Sequence changes in a minibinder against a bacterial toxin

The target is a bacterial toxin, or possibly one domain of it.

Target sequence: MKNLKFSRQAVLDIEEIYLYGFINFGEGQADSYASRMQKNLEIISSNPDIGRLDSRINPAIHRFDFARHAIFYDVTDSEIIIIRILHITMDFLQHLSQN

Starting minibinder: MSEELEREVREALREVGERFLPEDPRRFFEDEELRREAAAYVRSRFPRLIARGYRLASSLYPDASPEFKRILAIGWFLVAVLRYLARRR

In silico complex, binder last:
């Protein structure tokens, strides 16, 4: 199992997802979604190859879809770095190119 | 909860609300830059409150990574700010 790390933008993505869920669907739904997200992040940590490389994105990045979000991540020798967690309706190229 | 901690919570809710939240809380949800600024401010300004949220996250999600728990702690704090402002209006 590799160490799981989050980019600065991924940190903000998770906070926004939780806030969105809370405002629109209530605390129970937001907590449930966070729990499911945590479990899927553990799956990626244990089996990084489960995400597919999306070569339409340059440079290529691993993508794993979870519910209504896509998890984008890089794998190094010792770490898995969550780059972004974006809603499936977003323009991934625009959001992944942001600093 | 100690009196010092409760005072810190009240100060934090007032301070973040005054700095970052618009009169319409829905606008806060829709404005990504405002949310990013508020979250960054909270991380740097109120570390004790984030540590409390981390302990709560640890009881709810014991198997989650420490970094994920810290992220949720900030999300919960931002929700608390929205509730505080909604009550005052």
């Amino acid at each position: 199992m590799k160490n799981l790390k989050f980019s600065r933008q991924a940190v903000l993505d998770i906070e926004e997802i939780y806030l969105y869920g809370f405002i629109n669907f209530g605390e129970g739904q937001a907590d449930s979604y966070a729990s499911r997200m945590q479990k899927n992040l553990e799956i990626i940590s244990s089996n990084p190859d489960i995400g597919r490389l999306d070569s339409r994105i340059n440079p290529a990045i691993h993508r794993f879809d979870f519910a209504r979000h896509a998890i984008f991540y890089d794998v190094t020798d010792s770490e898995i770095i969550i780059i972004r967690i974006l809603h499936i309706t977003m323009d991934f190229l625009q959001h992944l190119s942001q600093n | 909860m100690s009196e010092e901690l409760e005072r810190e919570v009240r100060e934090a809710l007032r301070e973040v609300g005054e700095r970052f939240l618009p009169e319409d809380p829905r606008r806060f949800f829709e404005d990504e830059e405002l949310r990013r600024e508020a979250a960054a401010y909270v991380r740097s300004r109120f570390p004790r409150l984030i540590a409390r949220g981390y302990r709560l996250a640890s009881s709810l999600y014991p198997d989650a990574s420490p970094e994920f728990k810290r992220i949720l702690a900030i999300g919960w704090f931002l929700v608390a700010v929205l509730r505080y402002l909604a009550r005052r209006r």

All structures and binding outcomes described here are computed predictions, not measurements.

The first mutant, F29V/Y61F, alters the binder's second helix and a loop. The starting design cannot be placed reliably on the target, so neither original residue has assignable contacts. With these changes in place, the binder is predicted to underperform the starting design, which remains the parent sequence. The mutant's placement is also uncertain, leaving the loss unexplained.

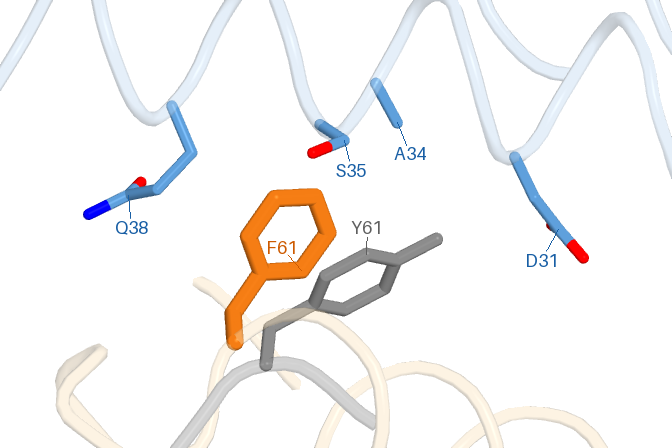
Y61F near target Asp31, Ala34, Ser35 and Gln38, with the old side chain gray, the new one orange and target residues blue. Only one of the repeated predictions is pictured each time, with dashes for its possible hydrogen bonds; the text counts only contacts that most of the models share.

F68Y/G75W changes two residues in the binder's fifth helix, again without known contacts. Once the pair is introduced, modelled binding is looser. No dependable pose emerges to show whether the added hydroxyl or the bulky indole is responsible.

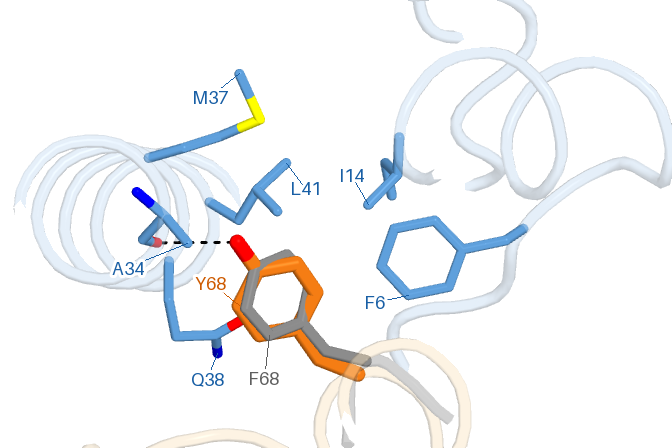
F68Y among target Phe6, Ile14, Met37, Gln38 and Leu41.

F68H/I74H replaces two hydrophobic residues of that helix with histidine. The model suggests that affinity ends up lower than before. A more polar helix surface may be unfavorable, but the complex is still too uncertain to support an explanation.

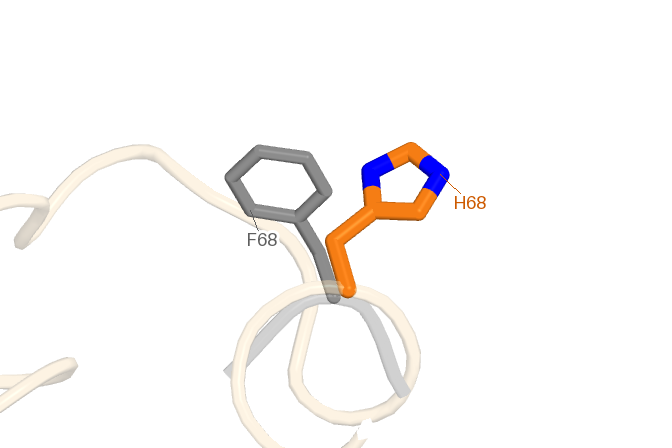
F68H, with the old binder laid onto the new pose and no target residue near enough to draw.

E32R/G75A reverses a charge in the binder's third helix and adds a methyl group in the fifth, at sites with no established contacts. The predicted gain is large, and this mutant becomes the parent sequence. The binder now has a defined pose. Its Arg32 forms salt bridges with target Asp13 and Glu16, hydrogen-bonds to Gln9 and rests against Leu12, despite the target's Arg84 nearby. Binder Ala75 meets target Tyr18. Charge complementarity and a steadier helix probably help, although their shares cannot be separated.

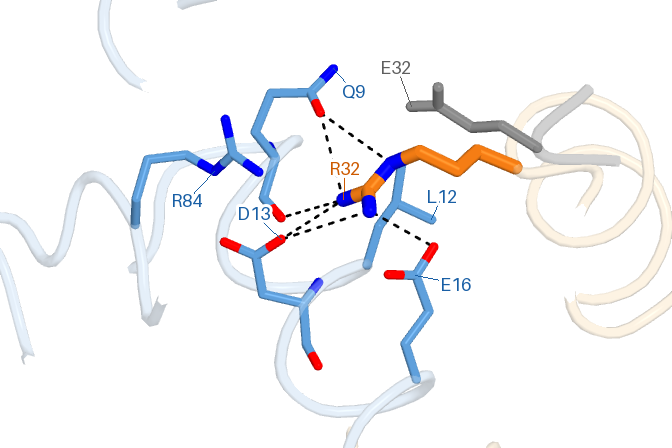
E32R with target Gln9, Leu12, Asp13, Glu16 and Arg84, the old binder laid onto the new pose.

I71T/L82V shrinks binder Ile71, which lies against target Phe6, Val11 and Ile14, and binder Leu82, which grazes target Leu19 and Ile23. The computed result is a regression from the parent sequence. Thr71 loses target Phe6, Val82 makes no lasting contact, and binder Ser65 leaves target Leu4. A small, polar threonine probably covers the hydrophobic patch less well.

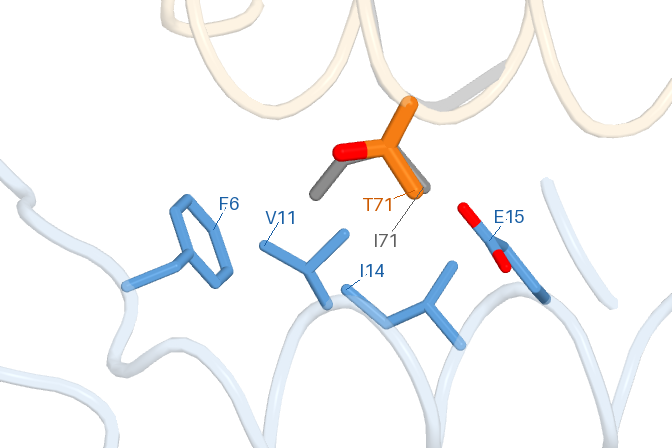
I71T beside target Phe6, Val11, Ile14 and Glu15.

R32Y/R35S/E67L/V79L replaces both binder arginines that pair with target Glu16. It also alters Glu67, which contacts target Lys5 and Phe6, and Val79, which touches target Tyr18 and Phe22. With these changes, the binder is predicted to fall far below the parent sequence. It no longer has a reliable pose. Removing the salt bridges is a plausible cause, though no change is isolated.

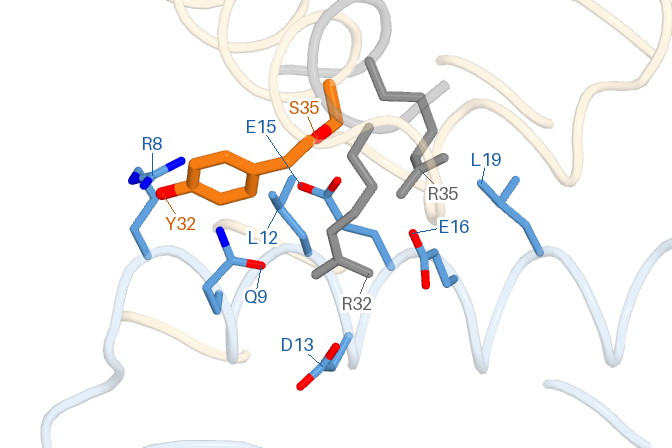
R32Y/R35S laid onto the earlier pose, near target Gln9, Leu12, Asp13, Glu15 and Glu16.

V9A/A64V/P66D/F68A truncates binder Phe68, which nestles among target Phe6, Ile14, Met37, Gln38 and Leu41. Binder Ala64 touches target Gln38, while Val9 and Pro66 have no persistent partners. Once these changes are made, predicted binding is far looser, and the pose becomes uncertain. Emptying the largely hydrophobic pocket is the likeliest reason, but the other changes may contribute.

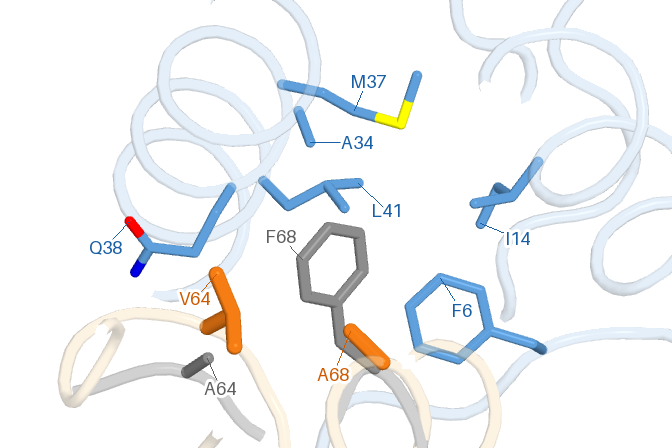
A64V/F68A laid onto the earlier pose, with target Phe6, Ile14, Met37, Gln38 and Leu41.

F29R/F68E puts charges in place of that same pocket residue and of binder Phe29, which covers target Glu16, Leu19, Tyr20 and Ile23. The model puts affinity far lower than before and finds no trustworthy placement. Burying a carboxylate among nonpolar side chains is probably costly, although the effect of Arg29 cannot be separated from it.

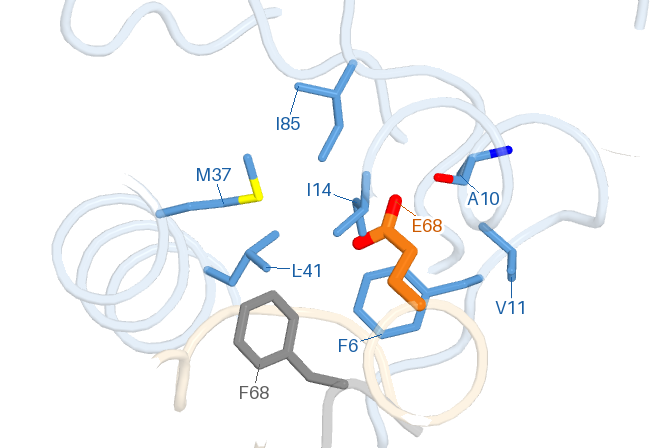
F68E laid onto the earlier pose, among target Phe6, Val11, Ile14, Met37 and Leu41.

F29W/W76V enlarges binder Phe29 and shrinks Trp76, which leans on and hydrogen-bonds to target Tyr18. The pair counts as a large loss for predicted binding. Trp29 retains only target Ile23, and Val76 touches Tyr18 without the hydrogen bond. New contacts from binder Leu72 and Val79 do not compensate. The indole may fit poorly at position 29, or valine may be too small at 76.

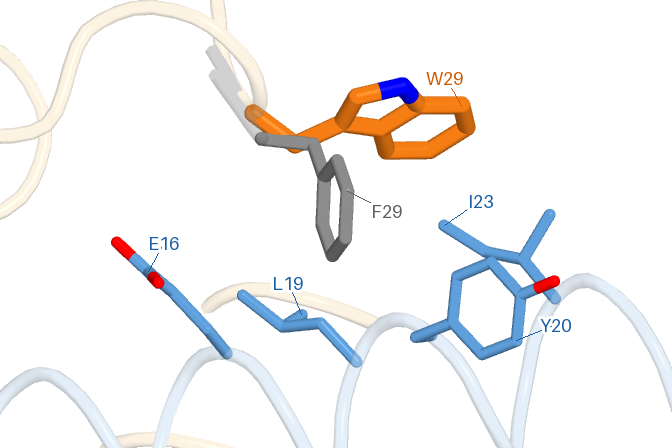
F29W beside target Glu16, Leu19, Tyr20 and Ile23.

R36D/Y61N changes binder Arg36, which touches target Leu12, and the loop's Tyr61, which lies on target Ser35 and hydrogen-bonds to the Asp31 backbone. The prediction is a step down from the parent sequence. Asp36 gains a salt bridge with target Arg8, and Asn61 hydrogen-bonds to Ser35, but binder Ser65 loses target Leu4. Removing the aromatic ring may cost more than the new polar contacts return.

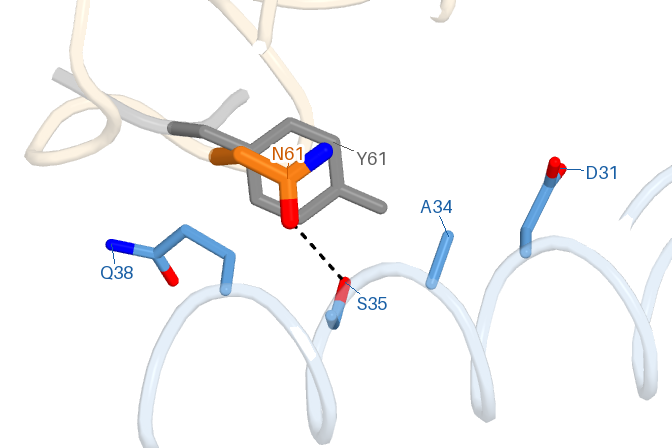
Y61N near target Asp31, Ala34, Ser35 and Gln38.

L72M/W76F alters binder Leu72, which only brushes target Ala34, and Trp76, the partner of target Tyr18. With both in place, the binder is predicted to outbind the parent sequence, and the changes are carried forward. Met72 reaches both Tyr18 and Ala34, while Phe76 stays against Tyr18 without a hydrogen bond. Binder Tyr61, Leu78 and Leu82 also gain contacts. Flexible methionine may fill the space better, and the indole's hydrogen bond appears dispensable.

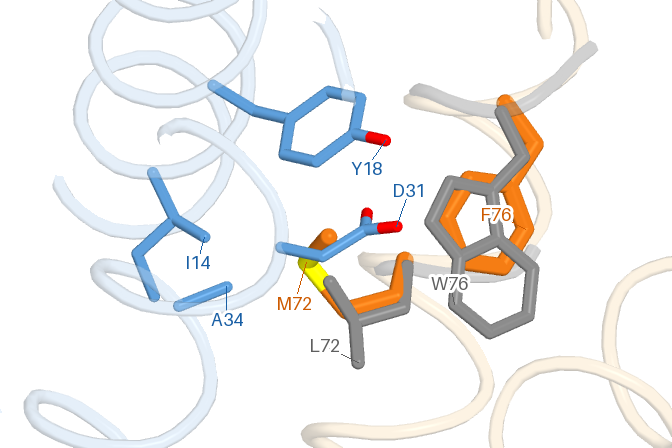
L72M/W76F with target Ile14, Tyr18, Asp31 and Ala34.

R35K/L60F/E67R/F76I affects the salt bridges from binder Arg35 to target Glu16 and from binder Glu67 to target Lys5. Leu60 grazes target Asp31, and Phe76 rests on target Tyr18. Once the set is introduced, binding is expected to be far weaker. No reliable pose remains. Repulsion between Arg67 and target Lys5, and the missing ring at position 76, are both possible causes.

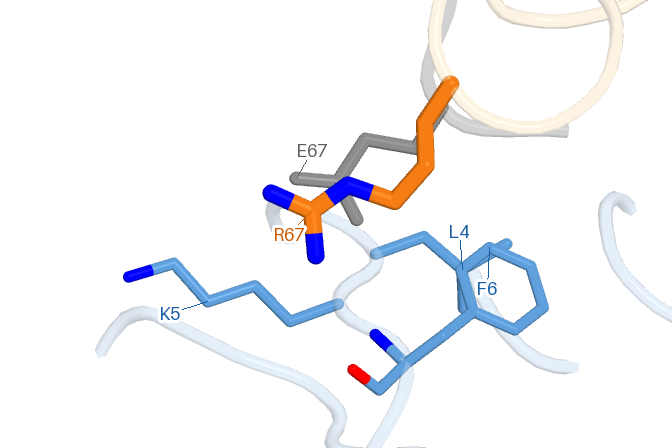
E67R beside target Leu4, Lys5 and Phe6.

R32E/L82Y reverts binder Arg32, the partner of target Asp13 and Glu16, and enlarges Leu82, which lies against target Phe22 and Ile23. The model suggests that this lowers affinity. Glu32 keeps only target Leu12, and Tyr82 only Ile23. An acid probably suits this acidic patch poorly. The pose survives, however, which suggests that arginine is not its only support.

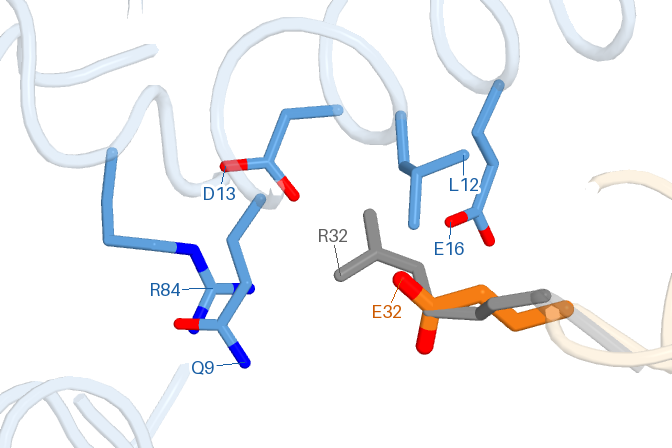
R32E near target Gln9, Leu12, Asp13, Glu16 and Arg84.

R32K/R35N/E67D/L78R replaces the two binder arginines facing target Glu16, shortens Glu67 beside target Lys5, and puts a charge at Leu78, which touches target Glu15 and Leu19. This amounts to a large predicted loss. Lys32 pairs only with Glu16, Asn35 has no stable partner, and Asp67 loses Lys5. Arg78 forms salt bridges with Glu15 and Glu16, but these apparently cannot replace the wider original network.

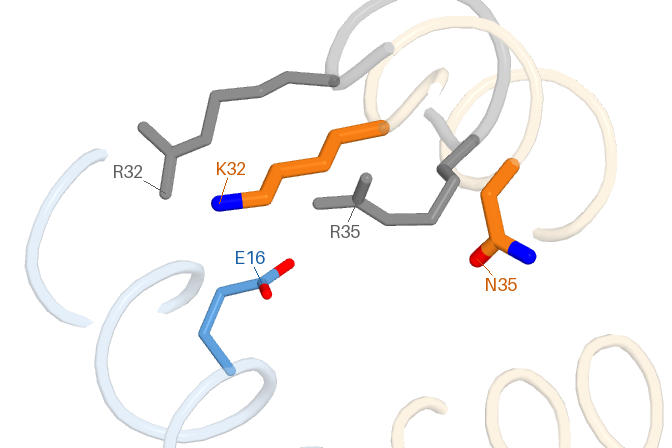
R32K/R35N with target Glu16, the old binder laid onto the new pose.

F76K/V79N makes two binder residues polar: Phe76, on target Tyr18, and Val79, on target Tyr18 and Phe22. The computed outcome is a regression. Both new residues keep those neighbors, and Lys76 adds a hydrogen bond to Tyr18 and salt bridges with target Glu27 and Asp31. However, binder Leu78 loses its contacts and Glu67 its salt bridge. Those losses, with the cost of stripping water from polar groups, may outweigh the gains.

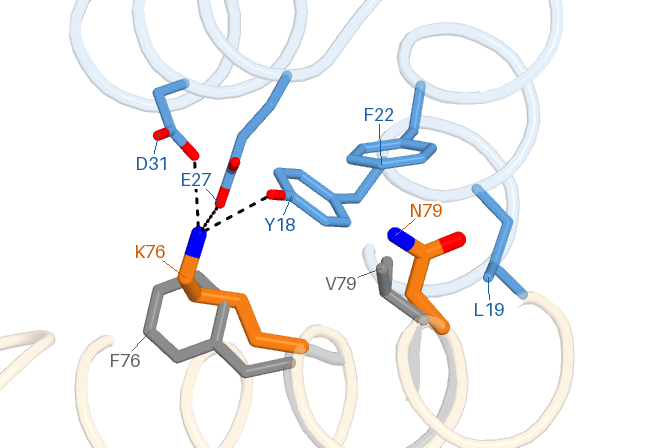
F76K/V79N with target Tyr18, Leu19, Phe22, Glu27 and Asp31.

Y61F/I74M removes the hydroxyl of binder Tyr61, now against target Ala34, Ser35 and Gln38, and replaces Ile74, which scarcely reaches target Glu15. With these changes, the binder is predicted roughly to match the parent sequence, which is retained. Phe61 keeps Ala34 and Ser35, and Met74 stays peripheral. The ring at position 61 therefore seems to matter more than its hydroxyl.

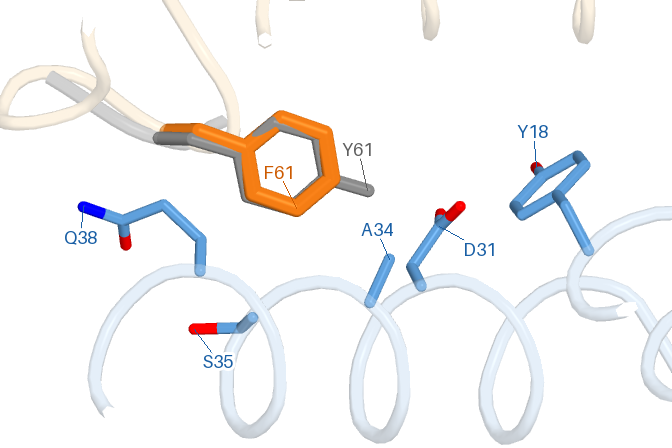
Y61F with target Tyr18, Asp31, Ala34, Ser35 and Gln38.

F29A/R36E/L78F/A86E changes binder Phe29, now touching only target Leu19, and Arg36, which sits against the like-charged target Arg8. Leu78 contacts target Glu15 and Leu19, and Ala86 has no steady partner. Once these changes are made, modelled binding is tighter, and the mutant becomes the parent sequence. Glu36 forms a salt bridge with Arg8, Ala29 meets target Leu19 and Tyr20, Phe78 covers Leu19, and Glu86 skims target Phe22. Binder Arg26 and Glu30 gain target Ile23 and Tyr20, respectively, though Arg35 leaves target Glu16. Turning repulsion into attraction probably helps, and alanine may let the second helix approach more closely, but neither effect is isolated.

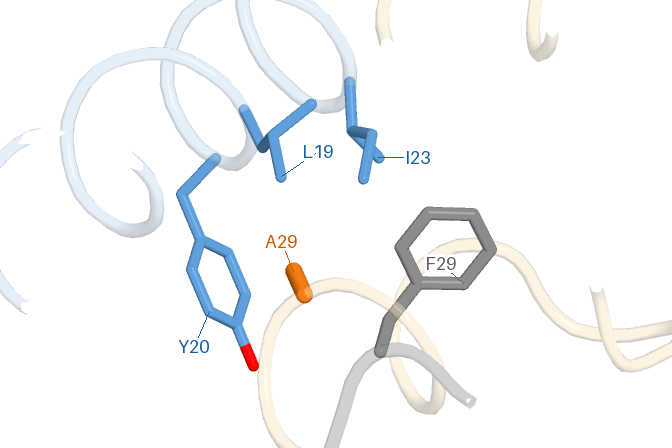
F29A beside target Leu19, Tyr20 and Ile23.

E67M/E86K replaces binder Glu67, which lies along target Lys5 and Phe6 and hydrogen-bonds to the latter's backbone, along with the peripheral Glu86. The model leaves affinity about where it was, and the parent sequence stands. Met67 keeps both neighbors without the hydrogen bond, and Lys86 has no lasting contact. Reach and packing may matter more than negative charge at position 67.

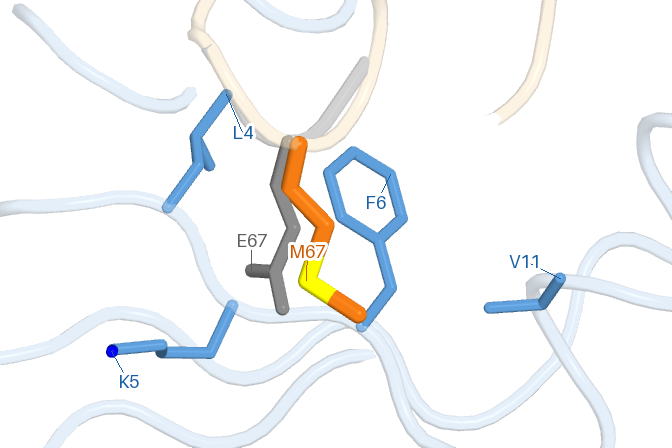
E67M near target Leu4, Lys5, Phe6 and Val11.

A29K/A64L/E67N/E86Y alters those two glutamates again and enlarges binder Ala29, on target Leu19 and Tyr20, and Ala64, on target Gln38. The combination is a large setback for predicted binding. Lys29 loses Leu19, Asn67 loses target Lys5, Leu64 keeps Gln38, and Tyr86 finds no steady partner. Binder Arg35 regains target Glu16, but Arg26 and Glu30 give up target Ile23 and Tyr20. A long side chain at position 29 may displace the second helix, although the other changes could share the blame.

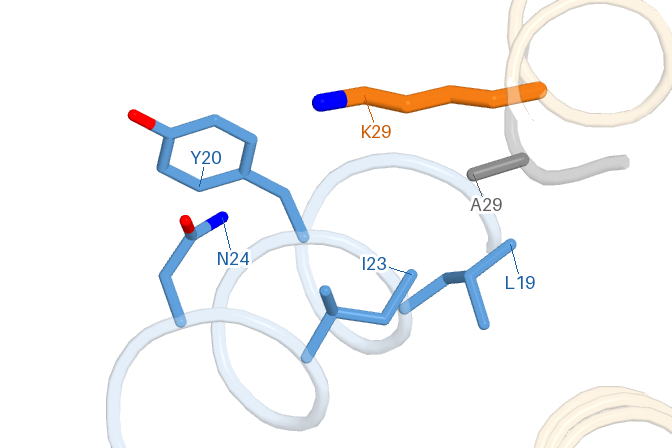
A29K beside target Leu19, Tyr20, Ile23 and Asn24.

The best design overall carries F29A/E32R/R36E/L72M/G75A/W76F/L78F/A86E. It has a confidently modelled interface and is predicted to bind far better than the starting design.

Final sequence: MSEELEREVREALREVGERFLPEDPRRFAEDRELREEAAAYVRSRFPRLIARGYRLASSLYPDASPEFKRIMAIAFFFVAVLRYLERRR

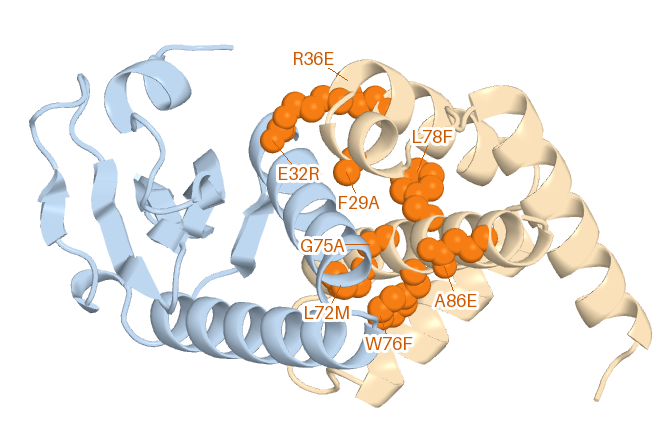
The final complex, with the target pale blue, the binder pale orange and side chains that differ from the start as orange spheres.

The predictions favor a binder whose fifth helix presents a continuous nonpolar face. Phe68 and Ile71 fill the patch around target Phe6, Val11, Ile14 and Leu41. A flexible Met72, a small Ala75 and an aromatic Phe76 surround target Tyr18, while Phe78, Val79 and Leu82 cover target Leu19, Phe22 and Ile23. At the edges, binder Arg83 pairs with target Glu27, position 61 appears to prefer an aromatic ring, and position 67 accepts glutamate or methionine against target Lys5 and Phe6.

On the third helix, the predictions favor matched charges: Arg32 toward target Asp13 and Glu16, Arg35 toward target Glu15 or Glu16, and Glu36 toward target Arg8. On the second, alanine at position 29 suits the surface at target Leu19 and Tyr20. They disfavor small or polar replacements on the nonpolar face, tryptophan or long basic residues at 29, and loss of the third helix's arginines at 32 and 35. Extra salt bridges do not by themselves ensure better predicted binding. Because every mutant combines changes, these preferences at single positions remain inferences.